Designing a nanobody against a DUF1330 protein

The surface that the nanobody covered on its target, a DUF1330 domain-containing protein from Bacteroidota, ran from a helical patch with an exposed phenylalanine, across a loop rich in glutamine and acidic residues, to a partly hydrophobic set of strands. All structures and binding outcomes described here were computed by a predictive model, and none was measured.

Target sequence: MQLIQIFLPLIEKETKDFARNLYTEIRKELMENFGGITTYTRSPATGLWKEESDKTVKDKIIIYEVMAEDLNRDWWKQYKQNLEEQFQQDEIIIRTWKIDVL

Starting nanobody: QVQLQESGGGLVAAGGSLRLSCAASGNTDNISIMGWYRQAPGKERELVASILRNGYADYADSVKGRFTISRDNAKNTVYLAMASLKPEDTAVYYCAALSFSREYGRPLAVDTTLYWGQGTQVTVSS

A model of the two together, with the target as the first chain:
């Protein structure tokens, strides 16, 4: 089995309802292709990194997780590009590793 | 900066139709989501419909089946086709656009700005 995690930025504040469509479309697509999704949304992770100005910046992250028997690299390459376009990001992080499901 | 200009509002009889347009200008390259809110007198502003760059649309339950949102990415323009209009659809309709800032070296960083139009009045007479 492959465990695949998509790290998505969390959009908060008054824009949350307006941005809901981004996340709804992602959940629908993952359900259709993998038959199930685990979402880590109730306790968003905080990402920290340093800018060139030596200032620490905090970001909130949610995780969408699926499992698959095999990793379809061509499908995931295309889907990663689609997510980057939707979020207007240079890169959306997708991590994968092999797991055993007992 | 992004400027939003609405058009197409007006007075219409119940059961009638209107088509709203909203053109975005300025720094439009990073606009991800466009959509429409409305505010009736004495009520809170509510989301009516939104649409992603890829055309995926979402609607308030009160307008499903009657309203259709669409967008032309080349023109940076969003449309709201309103059919089977009811007196309760009477409101000021606001165009909205959500823009993302690009953040190099920060793949999880999101900085968003929500832009608003000035609003266009839609009045549905009984």

Numbering is sequential along each chain and follows no antibody scheme. At the start, nanobody Ile33, Tyr37, Leu47, Ser50, Ala96, Leu98 and Leu114 surrounded target Phe18. The binding loop CDR2 lay along target Asn21, Leu22 and Glu25, while CDR3 reached the polar loop and strands. Each nanobody mutant was made from, and compared with, the parent sequence, meaning the best design up to that point.

The first mutant had serine in place of Gly35, valine in place of both Leu52 and Leu114, and phenylalanine in place of Tyr104. Predicted affinity fell sharply. The shorter Val52 no longer reached target Glu25, and nanobody Ile33, Leu47 and Ser50 all lost contact with target Phe18. That loosened pocket may explain the fall, though no single mutation could be blamed.

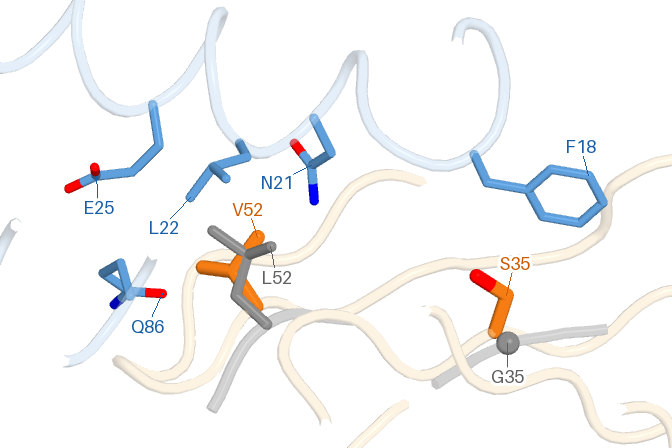
Valine in place of Leu52 and serine in place of Gly35 near target Phe18 and Glu25, with old side chains gray, new ones orange and target residues blue. The close-ups each come from a single predicted structure, whose polar contacts are dashed; the text follows the consensus of the predictions, so the two can differ.

With arginine in place of Ser50 in CDR2, predicted affinity rose. Serine had simply rested against target Phe18. Arginine kept that contact, reached target Asn21 and hydrogen bonded to the backbone of target Asp17 and Phe18. Its guanidinium group suits backbone carbonyls, which probably outweighed a lost salt bridge between nanobody Asp58 and target Arg20. This mutant became the parent sequence.

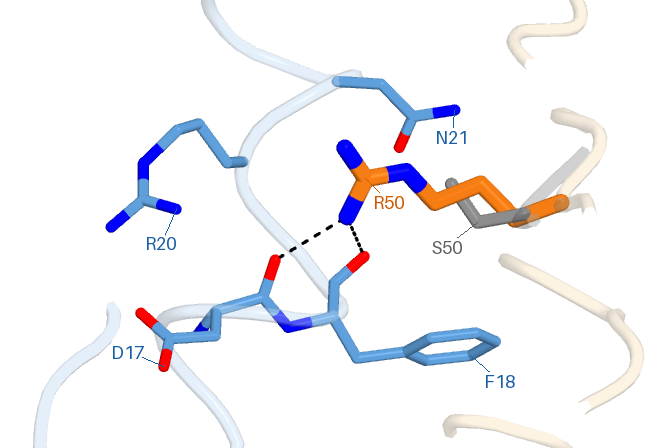
Arginine in place of Ser50, with target Asp17, Phe18 and Asn21.

Leucine in place of Ile31, asparagine in place of Leu52, and tyrosine in place of both Glu103 and Ala109 left predicted affinity about level. Asn52 traded leucine's packing for hydrogen bonds to target Asn21 and Glu25, perhaps an even exchange. Leu31 and Tyr103 made no lasting contact, and none of the mutations was kept.

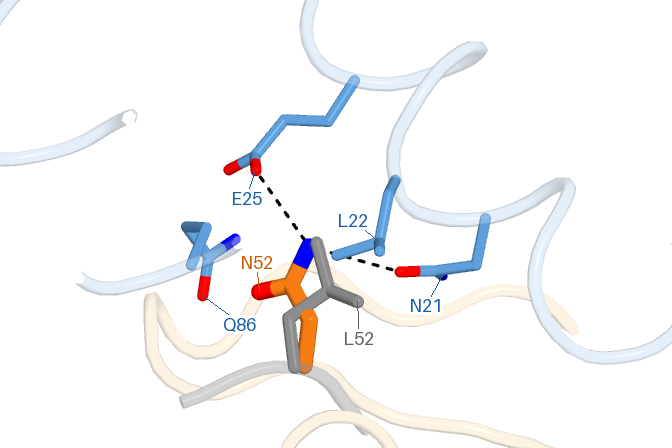
Asparagine in place of Leu52, with target Asn21, Leu22 and Glu25.

Next came serine in place of Asn30, proline in place of Tyr56 and glutamate in place of Asp58, and predicted affinity fell. In CDR2, Tyr56 had covered target Asn21 and Glu25, whereas proline met only Glu25. A salt bridge from nanobody Arg53 to target Glu85 also disappeared. Losing the broad aromatic ring was one plausible cause.

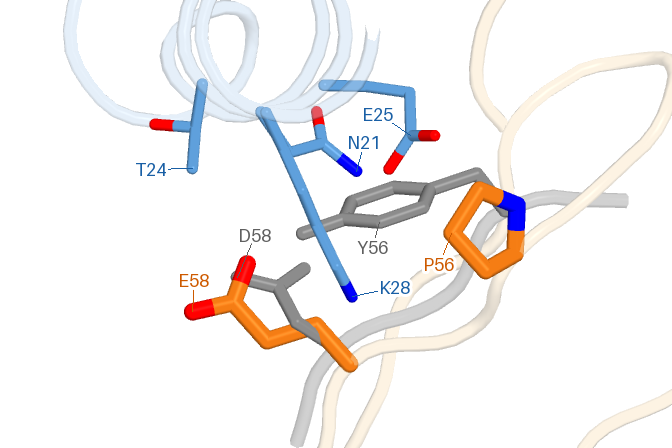
Proline in place of Tyr56 and glutamate in place of Asp58, with target Asn21 and Glu25.

A mutant with tyrosine in place of both Ile31 and Ala96 and lysine in place of Glu103 showed little change in predicted affinity. Tyr96 added a hydrogen bond to the backbone of target Phe18, but nanobody Ile33 and Leu47 lost their hold on that residue. Gain and loss may have cancelled, and the parent sequence stood.

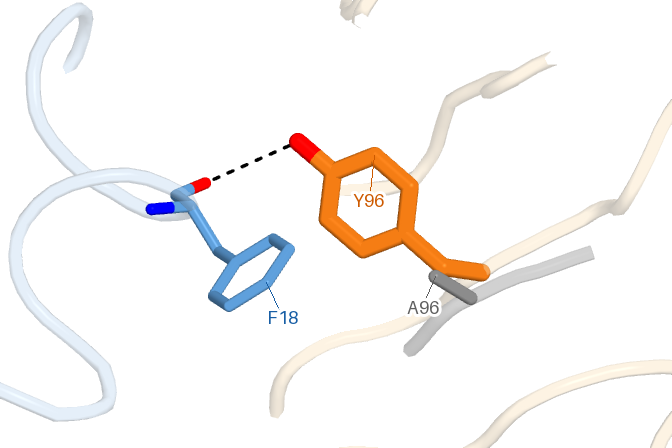
Tyrosine in place of Ala96, with target Phe18.

CDR3 then received leucine in place of Phe100, phenylalanine in place of Tyr104, threonine in place of Gly105 and asparagine in place of Val110. Predicted affinity fell. Leu100 retained target Ile11 and Phe87 but gave up Leu22 and Gln88. Asn110 lost valine's contact with target Pro9, a nonpolar spot that probably suited an amide poorly.

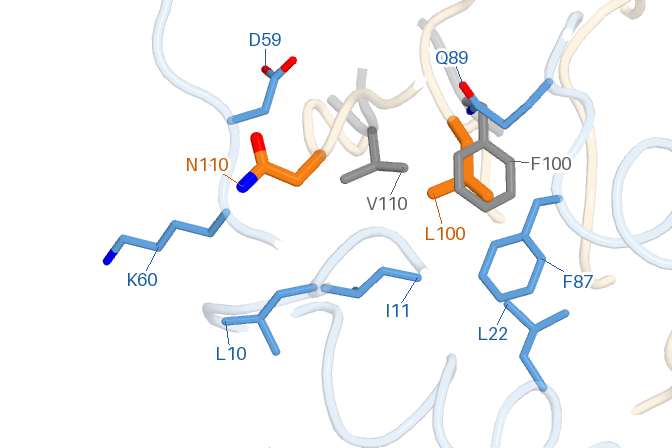
Leucine in place of Phe100 and asparagine in place of Val110, with target Ile11, Leu22 and Phe87.

Phenylalanine in place of both Tyr56 and Leu108, isoleucine in place of Phe100 and lysine in place of Glu103 together made predicted affinity rise. Phe56 extended its coverage of the target helix to Thr24 and Lys28, and Phe108 added target Phe7 and Ile93 to leucine's contact with Ile61. Lys103 removed a negative charge near target Glu51, while Ile100 touched less than its predecessor had. Broader packing and reduced repulsion may both have helped. All four mutations entered the parent sequence.

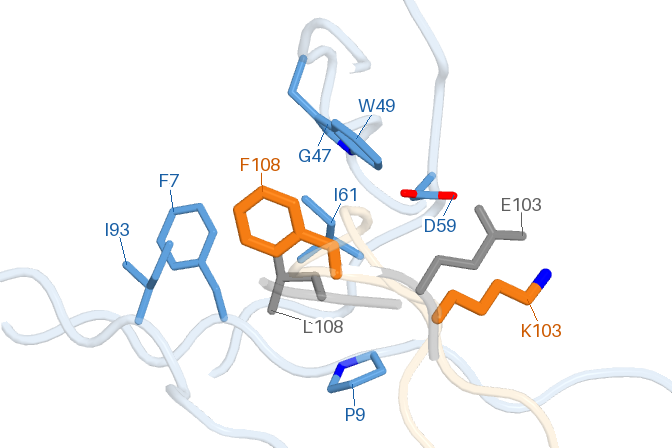
Phenylalanine in place of Leu108 and lysine in place of Glu103, with target Phe7, Ile61 and Ile93.

With glutamate in place of Asp29, asparagine in place of Arg50, and tryptophan in place of both Leu52 and Arg106, predicted affinity fell steeply. Asn50 no longer bonded to the backbone of target Asp17, and Trp106 forfeited a salt bridge to target Asp59. Nanobody Phe56 also came away from target Asn21 and Thr24, possibly displaced by the bulky Trp52.

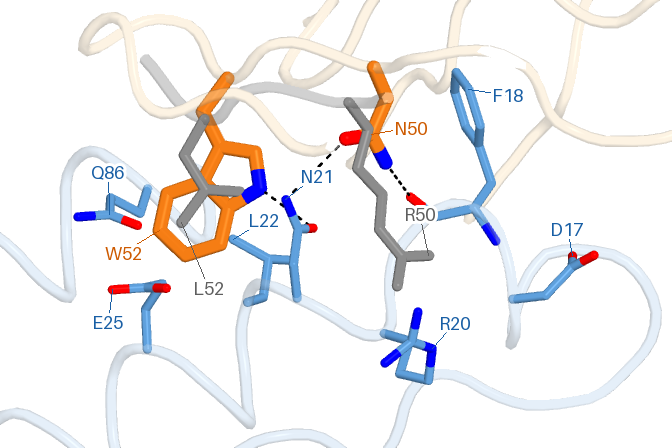
Tryptophan in place of Leu52 and asparagine in place of Arg50, with target Asp17, Phe18 and Asn21.

Valine in place of Ile33 in CDR1 made no real difference to predicted affinity and was not kept. The smaller side chain lost target Ala19 but still met Phe18 and Leu22, suggesting that the alanine contact mattered little.

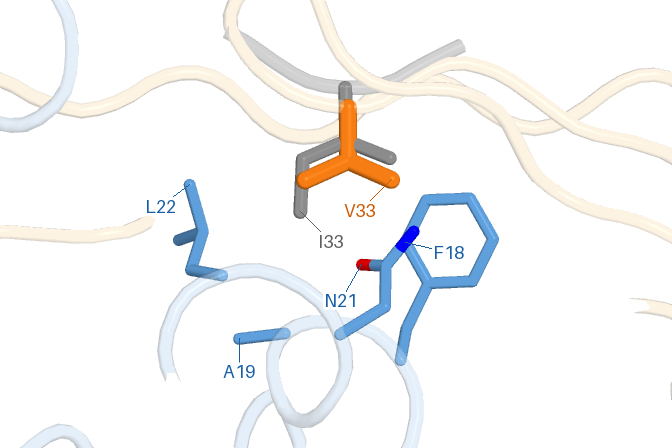
Valine in place of Ile33, with target Phe18, Ala19 and Leu22.

When valine in place of Ile33 was joined by aspartate in place of Gly35 and leucine in place of Val110, predicted affinity fell a long way. Leu110 touched the same residues as valine had, but target Phe18 lost its contacts with nanobody residues 33 and 47 and its hydrogen bond from Arg50. Since Val33 alone had been tolerated, a charge beside the hydrophobic pocket made Asp35 the likeliest cause.

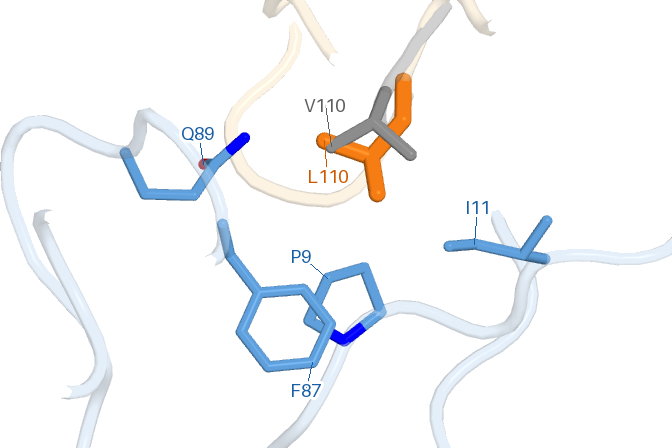
Leucine in place of Val110, with target Pro9, Ile11 and Gln89.

Tyrosine in place of Leu52, on its own, brought a large fall in predicted affinity. It formed hydrogen bonds to the backbone of target Asn21 and Leu22 but lost leucine's contact with Glu25. Nearby, nanobody Asn54 lost its bond to that glutamate, and Phe56 parted from target Asn21 and Thr24. The ring seemed too large to fit without disturbing its neighbours.

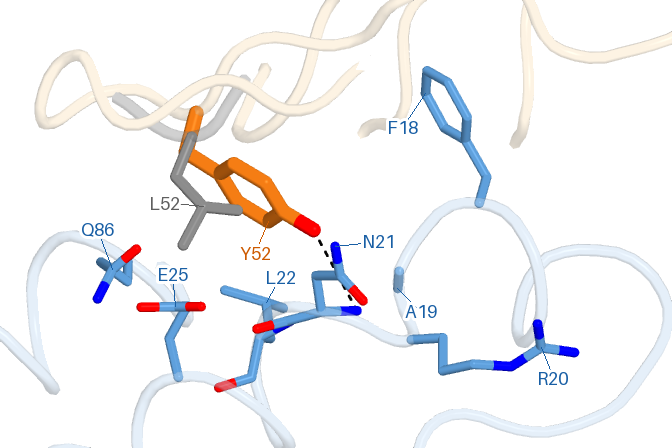
Tyrosine in place of Leu52, with target Asn21, Leu22 and Glu25.

Another mutant carried leucine in place of Asp29, arginine in place of Phe56, and tyrosine in place of both Ile100 and Arg102. Its predicted affinity fell sharply. Arg56 formed a salt bridge with target Glu25 but abandoned the rest of the helix, and Tyr102 reduced a salt bridge with target Asp90 to a hydrogen bond. New contacts from Tyr100 to target Ile11 and Gln86 apparently did not compensate.

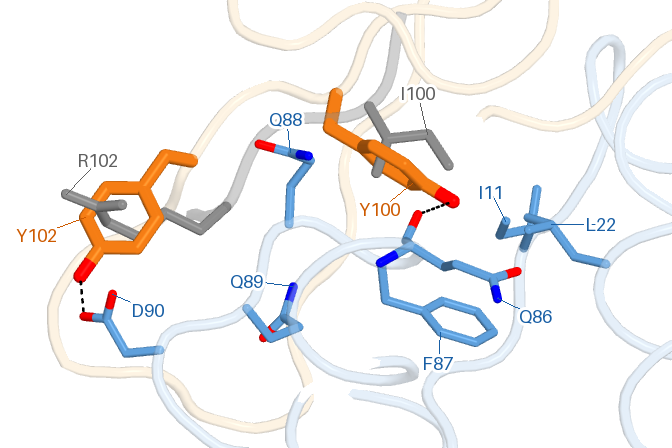
Tyrosine in place of both Ile100 and Arg102, with target Ile11, Gln86 and Asp90.

Glycine in place of Asp58 made predicted affinity fall. Both residues only grazed target Asn21, so the contacts did not explain the result. Glycine's flexibility might have made the end of CDR2 less stable.

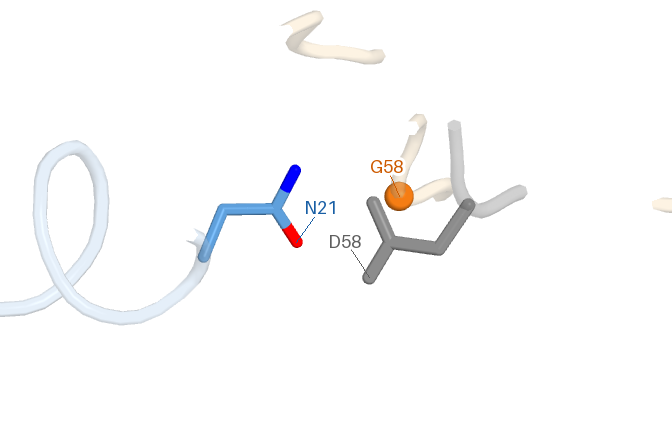
Glycine in place of Asp58, with target Asn21.

With tyrosine in place of Arg50, predicted affinity fell. The ring still lay against target Phe18 and Asn21, but the hydrogen bonds to the target backbone were gone, and nanobody Leu52 and Phe56 lost touch with Asn21. Packing alone appeared to be a poor substitute for arginine's polar tip.

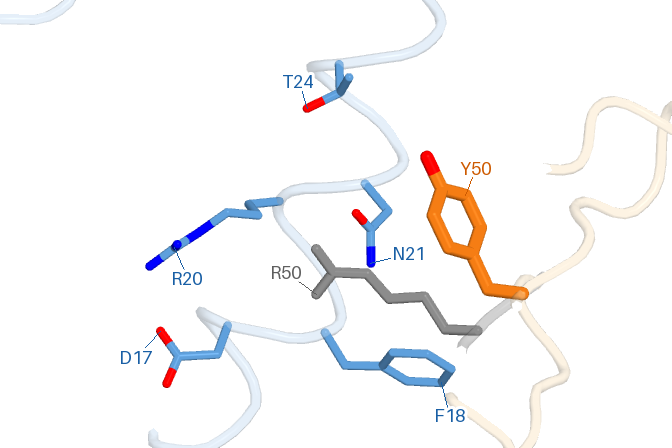
Tyrosine in place of Arg50, with target Asp17, Phe18 and Asn21.

Glutamine in place of Ser32, serine in place of Pro107 and glycine in place of Ala109 came together, and predicted affinity rose. In CDR1, Gln32 settled against target Gln86, which serine had only brushed. In CDR3, Ser107 gave up proline's contact with target Trp49 and Arg106 lost its salt bridge, but the backbone gained hydrogen bonds from Gly109 to target Asp59 and from Lys103 to target Gln88 and Asp90. A more pliable loop may have fitted more closely, although no mutation was tested alone. All three joined the parent sequence.

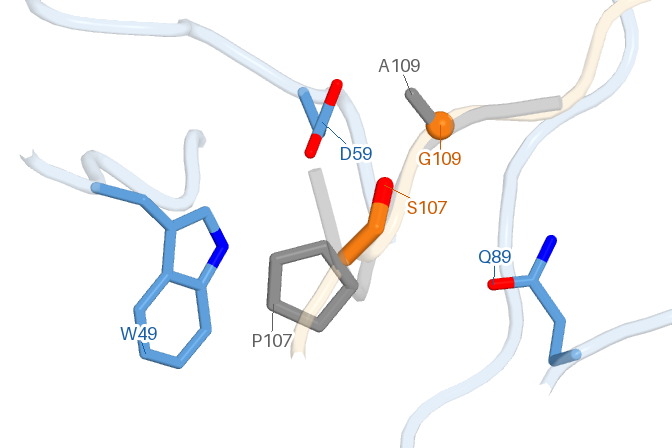
Glycine in place of Ala109 and serine in place of Pro107, with target Trp49, Asp59 and Gln89.

For threonine in place of Ile33, leucine in place of Ile100 and aspartate in place of Thr112, predicted affinity fell heavily. Thr33 lost target Ala19 and Leu22, whereas Leu100 kept isoleucine's partners. Asp112 preserved a hydrogen bond to target Thr15 but shifted from Ile11 to Lys13. Added polarity at two sites of hydrophobic contact was a likely cost.

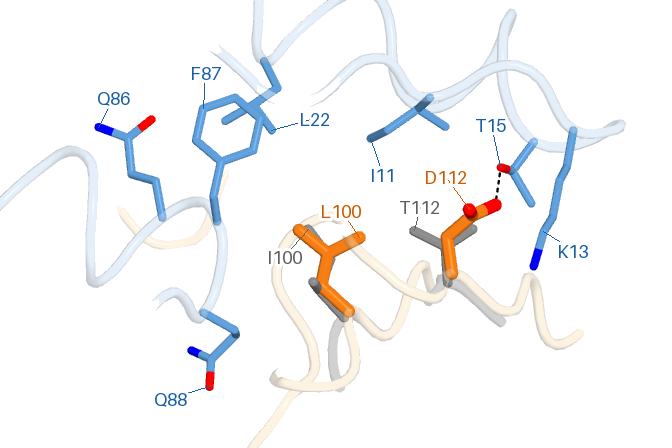
Leucine in place of Ile100 and aspartate in place of Thr112, with target Ile11, Thr15 and Phe87.

Tryptophan in place of Arg50 caused a steep fall in predicted affinity. It reached target Arg20 and hydrogen bonded to Asn21, yet lacked arginine's bonds to the backbone of target Asp17 and Phe18. As with tyrosine, those particular bonds seemed worth more than what a ring could offer.

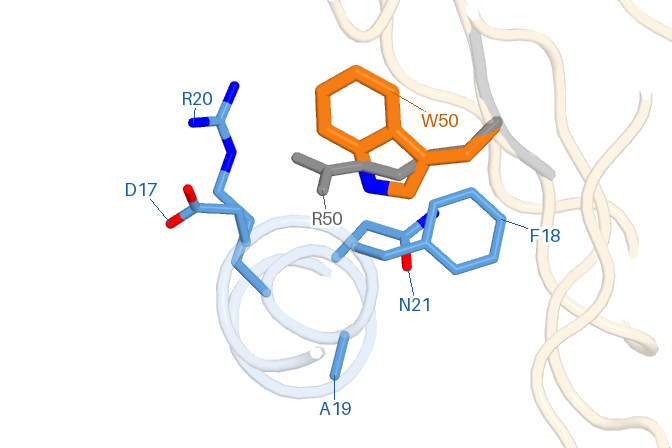
Tryptophan in place of Arg50, with target Phe18, Arg20 and Asn21.

With isoleucine in place of Leu52, predicted affinity held steady. The two isomers made the same contacts with target Asn21, Leu22 and Glu25, suggesting that branching mattered little at this size. The parent sequence retained leucine.

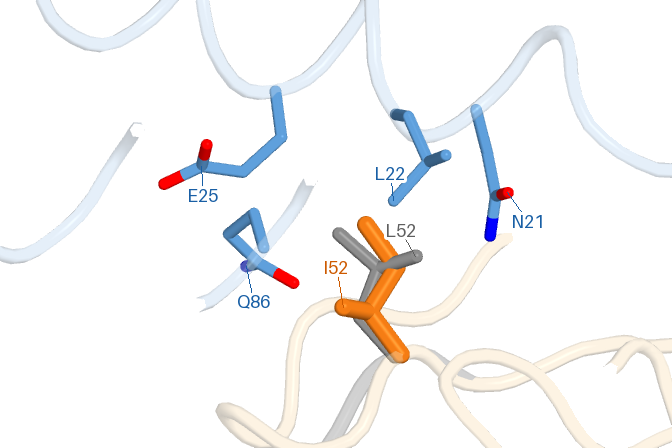
Isoleucine in place of Leu52, with target Asn21, Leu22 and Glu25.

The best design overall differed from the start by Gln32, Arg50, Phe56, Ile100, Lys103, Ser107, Phe108 and Gly109. Its predicted affinity was far higher than that of the starting nanobody, and its interface was modelled with confidence.

Final nanobody: QVQLQESGGGLVAAGGSLRLSCAASGNTDNIQIMGWYRQAPGKERELVARILRNGFADYADSVKGRFTISRDNAKNTVYLAMASLKPEDTAVYYCAALSISRKYGRSFGVDTTLYWGQGTQVTVSS

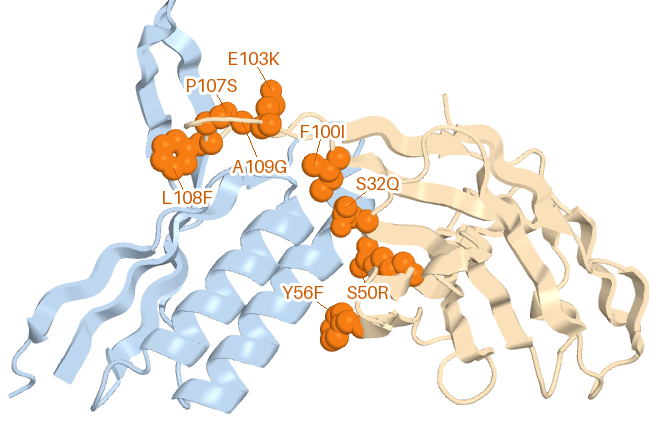
The whole final complex, with the target pale blue, the nanobody pale orange and side chains that differ from the start as orange spheres.

The predictions favored a binder that enclosed target Phe18 in a largely nonpolar pocket, here built from nanobody Ile33, Tyr37, Leu47, Ala96, Leu98 and Leu114. The clearest single preference was for arginine at binder position 50, bonded to the target backbone, where serine, tyrosine and tryptophan all fared worse. Along the target helix, the predictions favored leucine or isoleucine at binder position 52, with asparagine tolerated in one combination, and an aromatic ring at 56.

In CDR3, the evidence came only from combined mutations. It pointed toward a hydrophobic residue at 100, phenylalanine at 108 against the target strands, small residues at 107 and 109, and valine at 110 and threonine at 112 beside target Ile11. By these predictions, the things to avoid in the binder were aromatic rings at 50 or 52, glycine at 58 and, less certainly, polar or charged side chains at 33, 35 and 110.